# Editing a minibinder against a DUF458 protein

The target is a DUF458 domain-containing protein from Bacillota, possibly a single domain of it: MKSRTFGDVSVEQMVKLINDYIQKEKGYEYKISIGTDSQNKSLTKVVIVVAVHRVGKGGIFFYDIKYVPRISSIRQKIYYETTLSLELASLISQSFAEQNIQQDIEIHADIGINKRGKTYELINEITGWIKGAGYRYQIKPYSTTASCIADRLSK

The starting binder has 67 residues: NEDREYAEGKLRAIKEARENGDDEALFWLLVKFLAALEDPEFSENALDEEDLAELERIADDYDVDKQ

Modelled complex:
């Protein structure tokens, strides 16, 4: 994972930094969001973002940009994106449990309620999976983390 | 230039969100744009030095990604 402030960090270091950030100023409401988005080129470009919003006063975020063998199926891409987001959510959630931190995590998925959209048919499967894993979710048009680089990539 | 249009549009939206006191919009627009600047495929010249300094000032004042 990468951070503008901390440089290159392991997932374990990222989780510690998130825990320290939340515990440093307990007077705020915090919202943790995780999203993964992908774009096909000769490879599949994958962007992962973990964002910690300190409501009313900024926050911190972490990202990773990687390339994987091309995934041509939109269904397979959404499943892959969801897998990556849930893997990170699990690691963060486990650290929270170990430290007695009660903090929700929200997964943002790049799927939409538009019946004419490419991803509409996936809604029940993906949201059911996220909820079954114990996390909140957002989908289009309300999902923002999943589109952190998507606006740039879709142009 | 697509990257320049993207950067100018995002900076304008960030300024509007700050002026309007839209906390959620300000956070997500800053995260989006700061993350886009870290993408190697994003044009290094999408913003001039003055606009980059303004973006950094807004992010610092709002305390995004600050130690």
């Amino acid at each position: 994972m990468k951070s503008r402030t901390f440089g290159d960090v392991s997932v374990e270091q990222m989780v510690k930094l998130i825990n320290d950030y939340i515990q440093k100023e307990k007077g705020y409401e915090y919202k943790i969001s995780i999203g993964t988005d992908s774009q096909n080129k000769s490879l599949t470009k994958v962007v992962i973002v973990v964002a910690v919003h300190r409501v009313g006063k900024g926050g911190i975020f972490f990202y990773d940009i990687k390339y994987v063998p091309r995934i041509s199926s939109i269904r397979q891409k959404i499943y892959y994106e969801t897998t990556l987001s849930l893997e990170l959510a699990s690691l963060i959630s486990q650290s929270f449990a170990e430290q007695n931190i009660q903090q929700d995590i929200e997964i943002h998925a790049d799927i939409g309620i538009n019946k004419r959209g490419k991803t509409y048919e996936l809604i029940n499967e993906i949201t059911g999976w996220i909820k079954g894993a114990g996390y909140r979710y957002q989908i289009k048009p309300y999902s923002t983390t999943a589109s952190c680089i998507a606006d740039r990539l879709s142009k | 230039n697509e990257d320049r249009e993207y950067a100018e549009g995002k900076l304008r939206a960030i300024k509007e969100a700050r002026e309007n006191g839209d906390d959620e919009a300000l956070f997500w627009l800053l995260v989006k744009f700061l993350a886009a600047l870290e993408d190697p495929e994003f044009s290094e010249n999408a913003l001039d030095e003055e606009d980059l300094a303004e973006l950094e000032r807004i992010a610092d004042d709002y305390d995004v990604d600050k130690q």

The site lies mostly on the target's strands. The binder's second helix covers target Ala51, His53 and Phe61, the following loop reaches target Lys45 and Tyr67, and the end of the third helix and the tail pair with the backbone of target Gly58 and Gly59.

Every structure here is predicted, and every outcome is inferred from those predictions rather than measured. Each round edits the baseline, the best design so far. Residues belong to the binder unless marked as the target's.

## Round 1

What happens with arginine in place of Lys10 and glycine in place of Asp63?

The variant comes out ahead in the prediction and becomes the baseline. Position 10, in the first helix, makes no lasting contact either way. In the tail, Gly63 gives up a salt bridge to target Arg54 and contact with target Lys57, but keeps the backbone hydrogen bond to target Gly59. Glycine's flexibility may ease that pairing, though neither edit is tested alone.

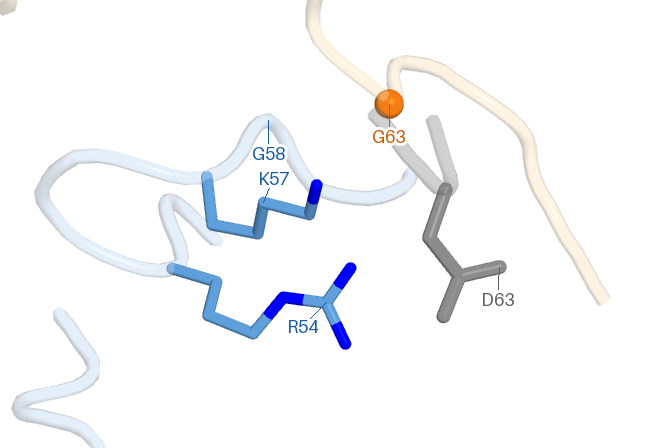
Glycine in place of Asp63, with the old side chain gray, the new residue orange, and target Arg54, Lys57 and Gly58 blue. Each close-up shows one of several predicted models, with close polar atoms joined by dashes; the description keeps to bonds found in a majority of the models.

## Round 2

How does the binder fare with glycine in place of Ala7 and aspartate in place of Glu41?

It comes out about level, so the baseline stays. Position 7 in the first helix is off the interface. In the loop, Glu41 rests against target Tyr67, while Asp41 hydrogen-bonds to it and pairs with target Lys45. The binder moves and Asp39 loses contacts with those same residues, so the changes may cancel.

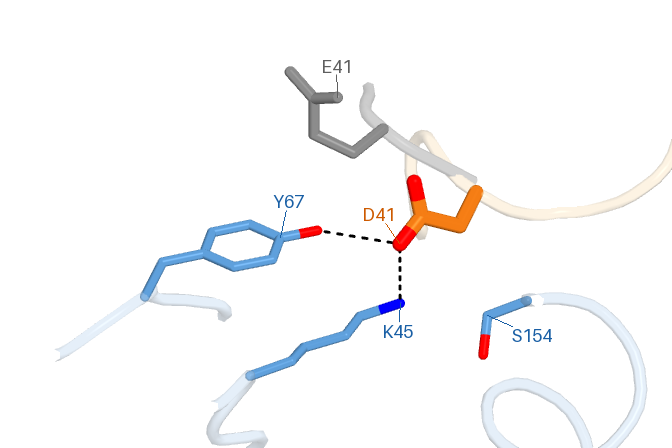
Aspartate in place of Glu41, with target Lys45, Tyr67 and Ser154.

## Round 3

What follows from alanine in place of Gly9 and tyrosine in place of Glu56?

The prediction is essentially unchanged, and neither edit is kept. Position 9 in the first helix stays clear of the target. In the third helix, Tyr56 only grazes target Arg4, where glutamate forms a salt bridge, suggesting that this bridge is dispensable.

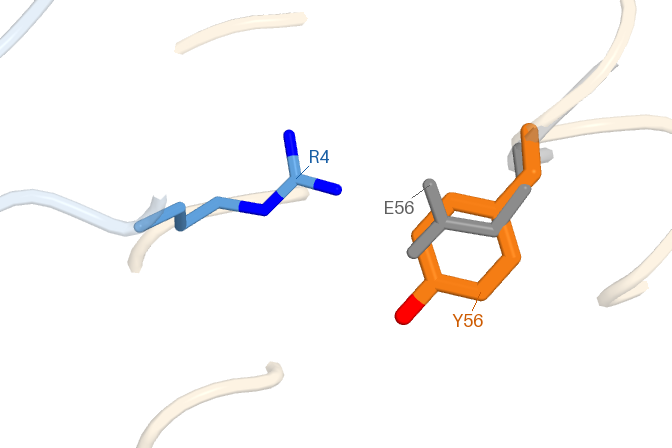
Tyrosine in place of Glu56, with target Arg4.

## Round 4

What about glutamine in place of Asp3, leucine in place of Tyr6, isoleucine in place of Asp39 and tryptophan in place of Glu41?

This set falls behind and is dropped. In the first helix, Gln3 loses a salt bridge to target Lys41, and position 6 remains unengaged. The binder repositions: Ile39 meets target Leu153 instead of bonding to target Lys45 and Tyr67, and Trp41 finds no stable partner. The loop probably needs polar groups here.

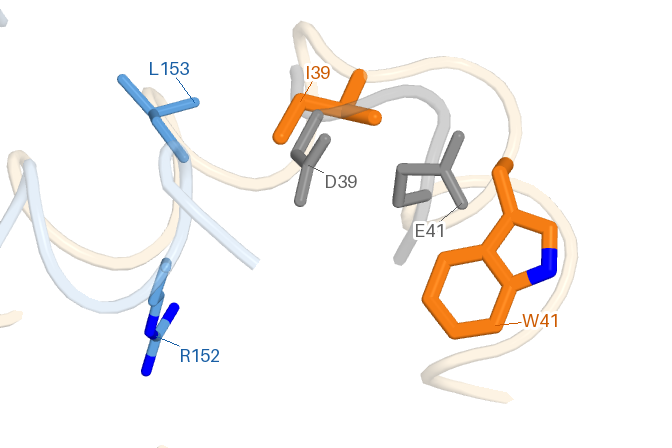
Isoleucine in place of Asp39 and tryptophan in place of Glu41, with target Arg152 and Leu153 and the old binder overlaid on the new pose.

## Round 5

Where do arginine in place of Val31 and glutamate in place of Ala36 leave the design?

It lands far behind in the prediction. Both sit in the second helix, where Val31 leans on target Phe61 and Ala36 skims target Lys45. The variant cannot be placed reliably, so its contacts are unknown, but a long, charged arginine plausibly fits poorly in valine's hydrophobic spot.

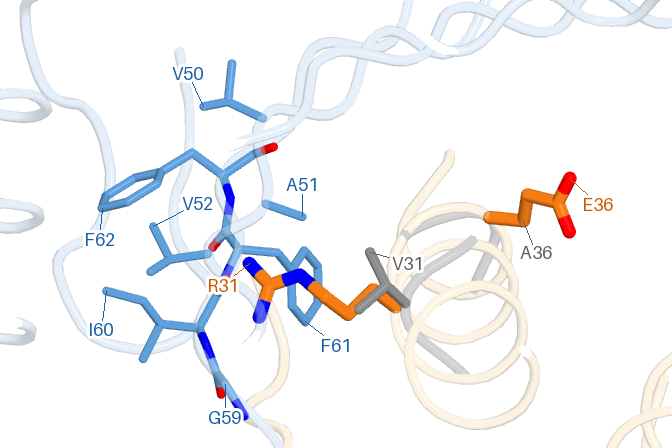
Arginine in place of Val31 and glutamate in place of Ala36, overlaid on the earlier pose, with target Ala51, Ile60 and Phe61.

## Round 6

What is the effect of alanine in place of Lys32 and serine in place of Ala36?

The pair comes out behind. Ala32 removes the second helix's salt bridge to target Asp37, and Ser36 brushes target Arg152 rather than target Lys45. The binder settles differently, loosening the loop's contacts with target Tyr67. The bridge may help set its orientation.

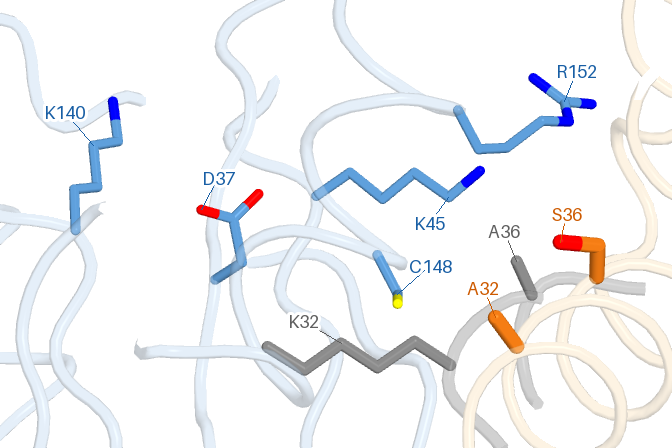
Alanine in place of Lys32 and serine in place of Ala36, with target Asp37, Lys45, Cys148 and Arg152.

## Round 7

How do arginine in place of Leu34 and glycine in place of Ala35 compare with the baseline?

They come out far behind. Like leucine, Arg34 lies against target Arg4 and Phe61, but it brings positive charges together. Gly35 loses alanine's contact with target Tyr63, and the binder is displaced. Repulsion and a less stable second helix could both contribute.

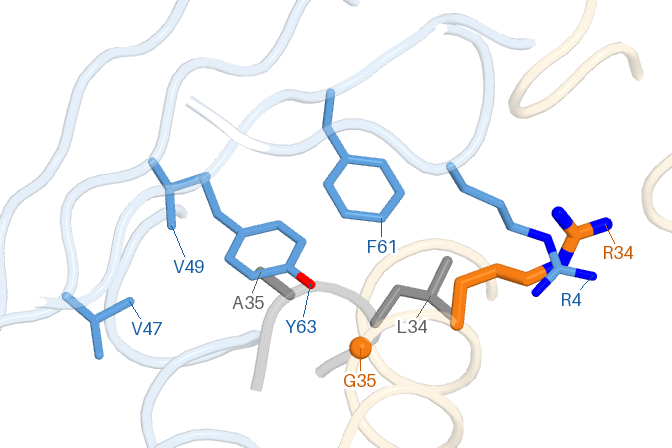
Arginine in place of Leu34 and glycine in place of Ala35, with target Arg4, Phe61 and Tyr63.

## Round 8

What comes of phenylalanine in place of Tyr6, alanine in place of Glu16, glycine in place of Asp23 and methionine in place of Trp28?

The prediction puts this variant ahead, and all four edits join the baseline. In the first helix, Phe6 grazes target Gln39 and Ala16 stays off the interface. In the second, Gly23 surrenders hydrogen bonds to target His53 and Gly56, while Tyr62 picks up one to the latter's backbone. Met28 keeps tryptophan's contacts with target Ala51 and His108, though not target Ser33. Its flexible chain may fit more easily, but the credit cannot be divided.

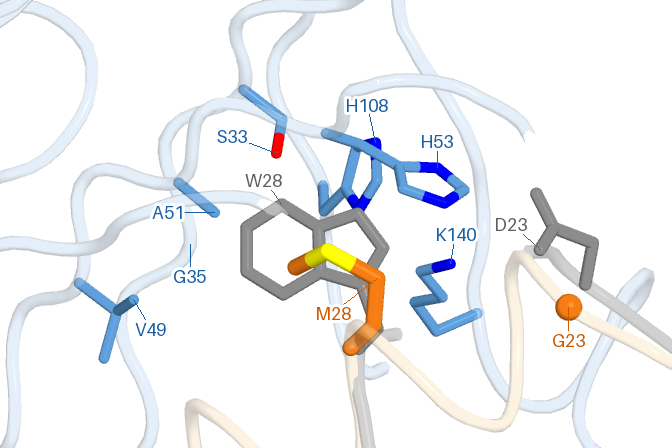
Methionine in place of Trp28 and glycine in place of Asp23, with target Ser33, Ala51, His53 and His108.

## Round 9

What happens with asparagine in place of Asp3, serine in place of Ala25, valine in place of Asp39 and threonine in place of Tyr62?

The result is far behind the new baseline. Asn3 trades its salt bridge for hydrogen bonds to target Gln39 and Lys41, and position 25 in the second helix remains unengaged. Val39 cannot make aspartate's polar bonds. Ending the third helix, Thr62 keeps the backbone bond to target Gly58 but loses tyrosine's hold on target His53 and Gly56. The losses at 39 and 62 are the likeliest causes.

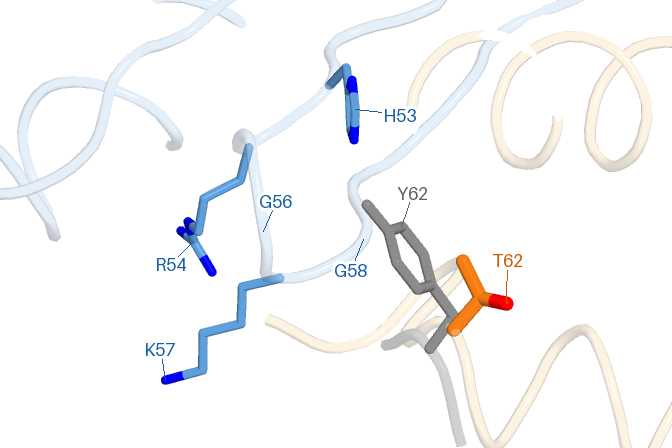
Threonine in place of Tyr62, with target His53, Gly56 and Gly58.

## Round 10

What about aspartate in place of both Gly23 and Glu24, alanine in place of Val31 and methionine in place of Val64?

The design slips behind. Asp23 regains its hydrogen bonds as Tyr62 loses its bond to target Gly56, and Asp24 withdraws from the like charge of target Glu106. Ala31 and the tail's Met64 still meet target Phe61, but Asp65 no longer does. Poorer packing there is possible, though these mixed changes give no clear explanation.

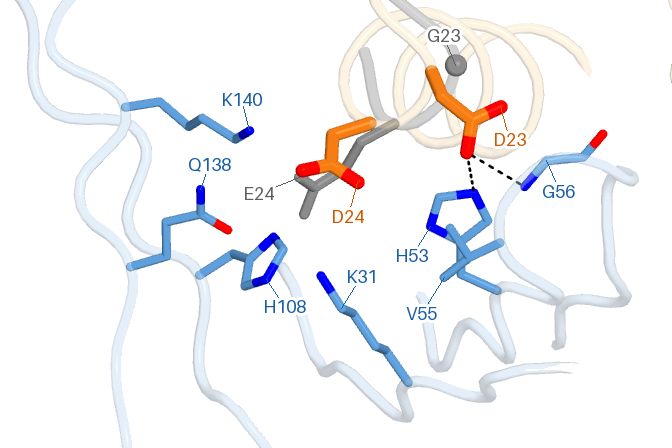
Aspartate in place of Glu24 and Gly23, with target Lys31, His53 and Gly56.

## Round 11

How does the binder respond to methionine in place of Glu2, valine in place of Ala13, threonine in place of Val31 and aspartate in place of Tyr62?

It comes out far behind in the prediction. Positions 2 and 13 in the first helix have little or no contact before or after. Thr31 leaves target Phe61, Asp62 loses even the backbone pairing, and the binder sits differently. Putting polar groups where hydrophobic and aromatic ones fit probably removes its anchors.

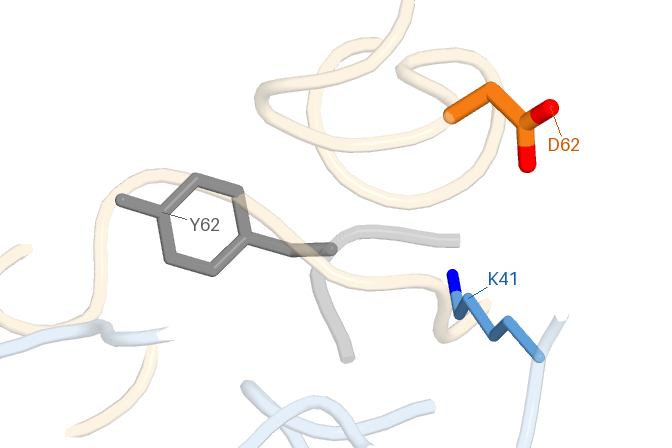
Aspartate in place of Tyr62, with target Lys41 and the old binder overlaid on the new pose.

## Round 12

What follows from aspartate in place of Arg12, histidine in place of Lys32, methionine in place of Glu41 and alanine in place of Asp65?

These edits put the design behind. Position 12 in the first helix loses a faint contact with target Asp151, while Met41 still meets target Tyr67. His32 swaps the bridge to target Asp37 for contact with target Gly35 and Val49. Ala65 keeps its backbone bond but releases target Arg4 and Phe61. The lost charge pairs may outweigh the new packing.

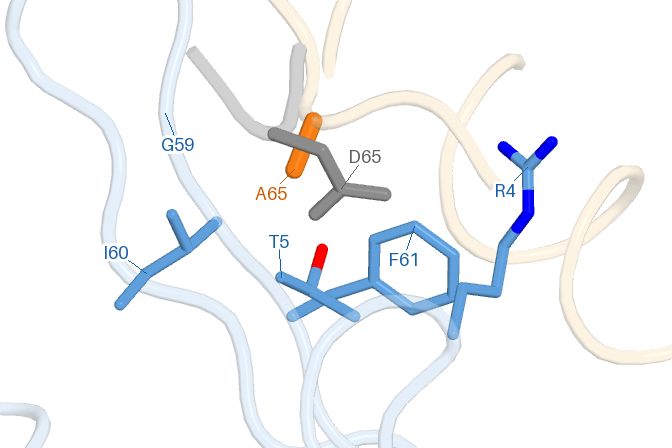
Alanine in place of Asp65, with target Arg4, Gly59 and Phe61.

## Round 13

Where do tyrosine in place of Glu24, isoleucine in place of Ala25, leucine in place of Ala36 and histidine in place of Tyr62 lead?

The prediction places them far behind. Tyr24 gains contact with target His53 and a hydrogen bond to target His108, while Ile25 and Leu36 only skim the surface. His62 retains just the backbone bond, and Asp39 loses its packing. Histidine seems an inadequate substitute for the longer tyrosine, although the loop may matter too.

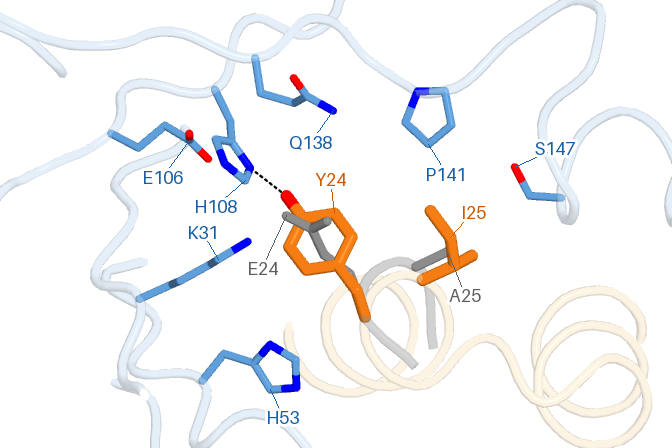
Tyrosine in place of Glu24 and isoleucine in place of Ala25, with target His53, Glu106, His108 and Pro141.

## Round 14

What is the effect of glutamate in place of Arg12, glycine in place of Ala16, aspartate in place of Glu38 and leucine in place of Glu56?

The variant ends up far behind. Positions 12 and 16 remain peripheral. In the second helix, the shorter Asp38 hydrogen-bonds to target Tyr63 but no longer reaches target Arg4, which also loses its bridge from position 56. Since round 3 tolerates losing that bridge, the combined retreat or a glycine-weakened first helix is a likelier cause.

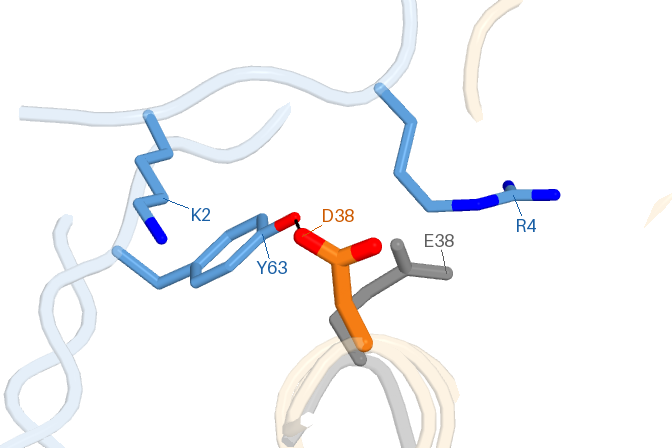
Aspartate in place of Glu38, with target Lys2, Arg4 and Tyr63.

## Round 15

What comes of alanine in place of Gly9 and glycine in place of Asn45?

Variant and baseline come out roughly even, and the baseline stands. Ala9 gains a glancing contact with target Asp151, and loop position 45 stays unengaged. Tyr62 loses its hydrogen bond to target Gly56, so that bond alone appears not to be decisive.

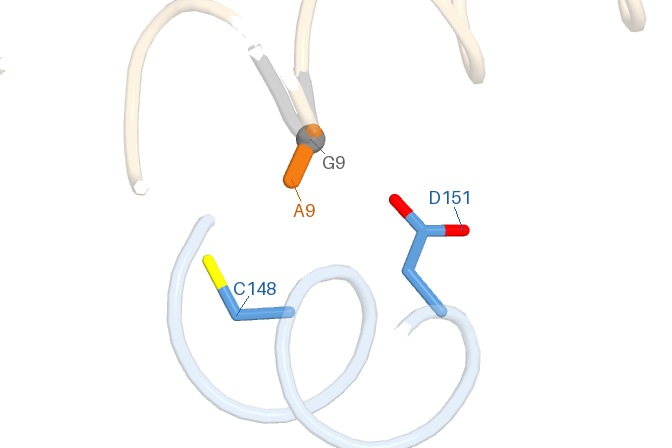
Alanine in place of Gly9, with target Cys148 and Asp151.

## Round 16

What about leucine in place of both Glu24 and Asp39, tryptophan in place of Tyr62 and glycine in place of Asp65?

This combination falls far behind in the prediction. No dependable arrangement emerges, so new contacts cannot explain it. The edits remove side chains that bond to target Lys45, His53 and Arg4, which may unsettle the loop and tail together.

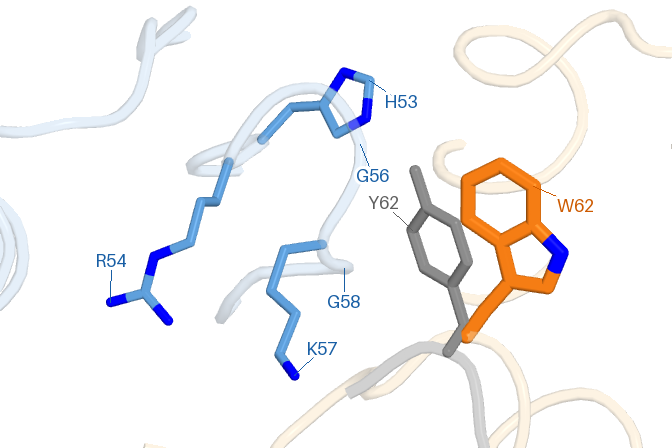
Tryptophan in place of Tyr62, with target His53, Gly56 and Gly58.

## Round 17

How does the design fare with leucine in place of both Phe27 and Asp65?

It comes out far behind. In the second helix, Phe27 spans target Ala51, Val52, His53, Gly58 and Gly59, whereas Leu27 reaches only target His53 and Gly58. Leu65 keeps its backbone bond but exchanges target Arg4 and Phe61 for target Ile60. A flat ring probably covers these small residues better, though the lost salt bridge may also count.

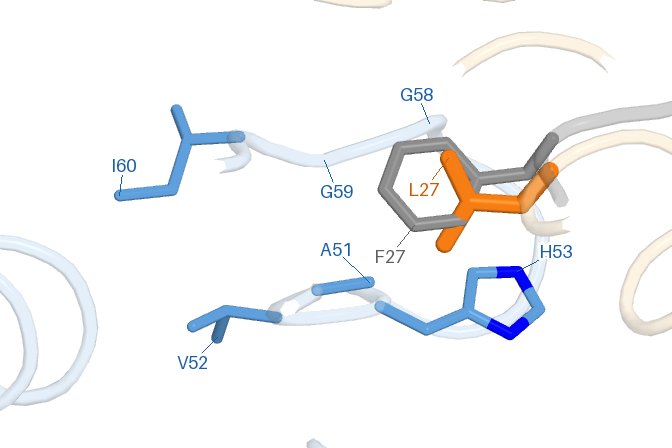
Leucine in place of Phe27, with target Ala51, Val52, His53, Gly58 and Gly59.

## What this target wants from a binder

The best design comes from round 8 and is far ahead of the start in the prediction. It carries Arg10 and Gly63 from round 1, plus Phe6, Ala16, Gly23 and Met28.

Its sequence is: NEDREFAEGRLRAIKAARENGDGEALFMLLVKFLAALEDPEFSENALDEEDLAELERIADDYGVDKQ

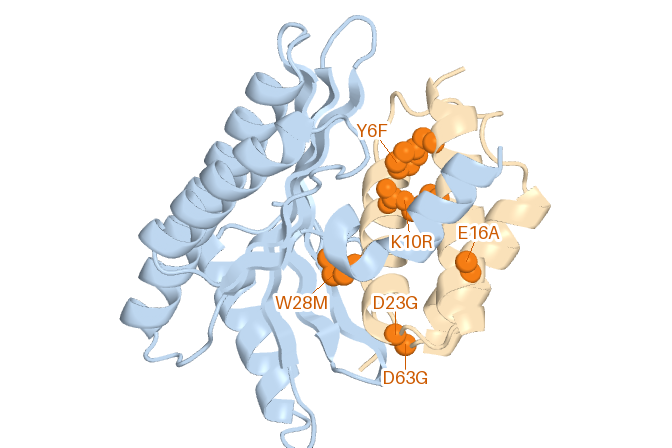
The whole final complex, with the target pale blue, the binder pale orange and side chains that differ from the start as orange spheres.

The predictions favor a hydrophobic helix face across the target's strands: aromatic Phe27 over target Gly58 and Gly59, flexible Met28 by target Ala51, and nonpolar Val31 and Leu34 against target Phe61. They also favor Tyr62 against target His53, with backbone pairing continuing along the tail, and they accommodate glycine at 23 and 63.

Around that core, they favor complementary charges: Lys32 for target Asp37, Asp39 for target Lys45, and Glu38 and Asp65 near target Arg4.

The changes to avoid, by these predictions, are charged or polar residues at 31, positive charge at 34, a smaller side chain at 27, hydrophobic residues at 39, and replacements for Lys32, Tyr62 or Asp65. Because every round combines edits, each preference is an inference, best supported where it recurs, as at 31, 39, 62 and 65.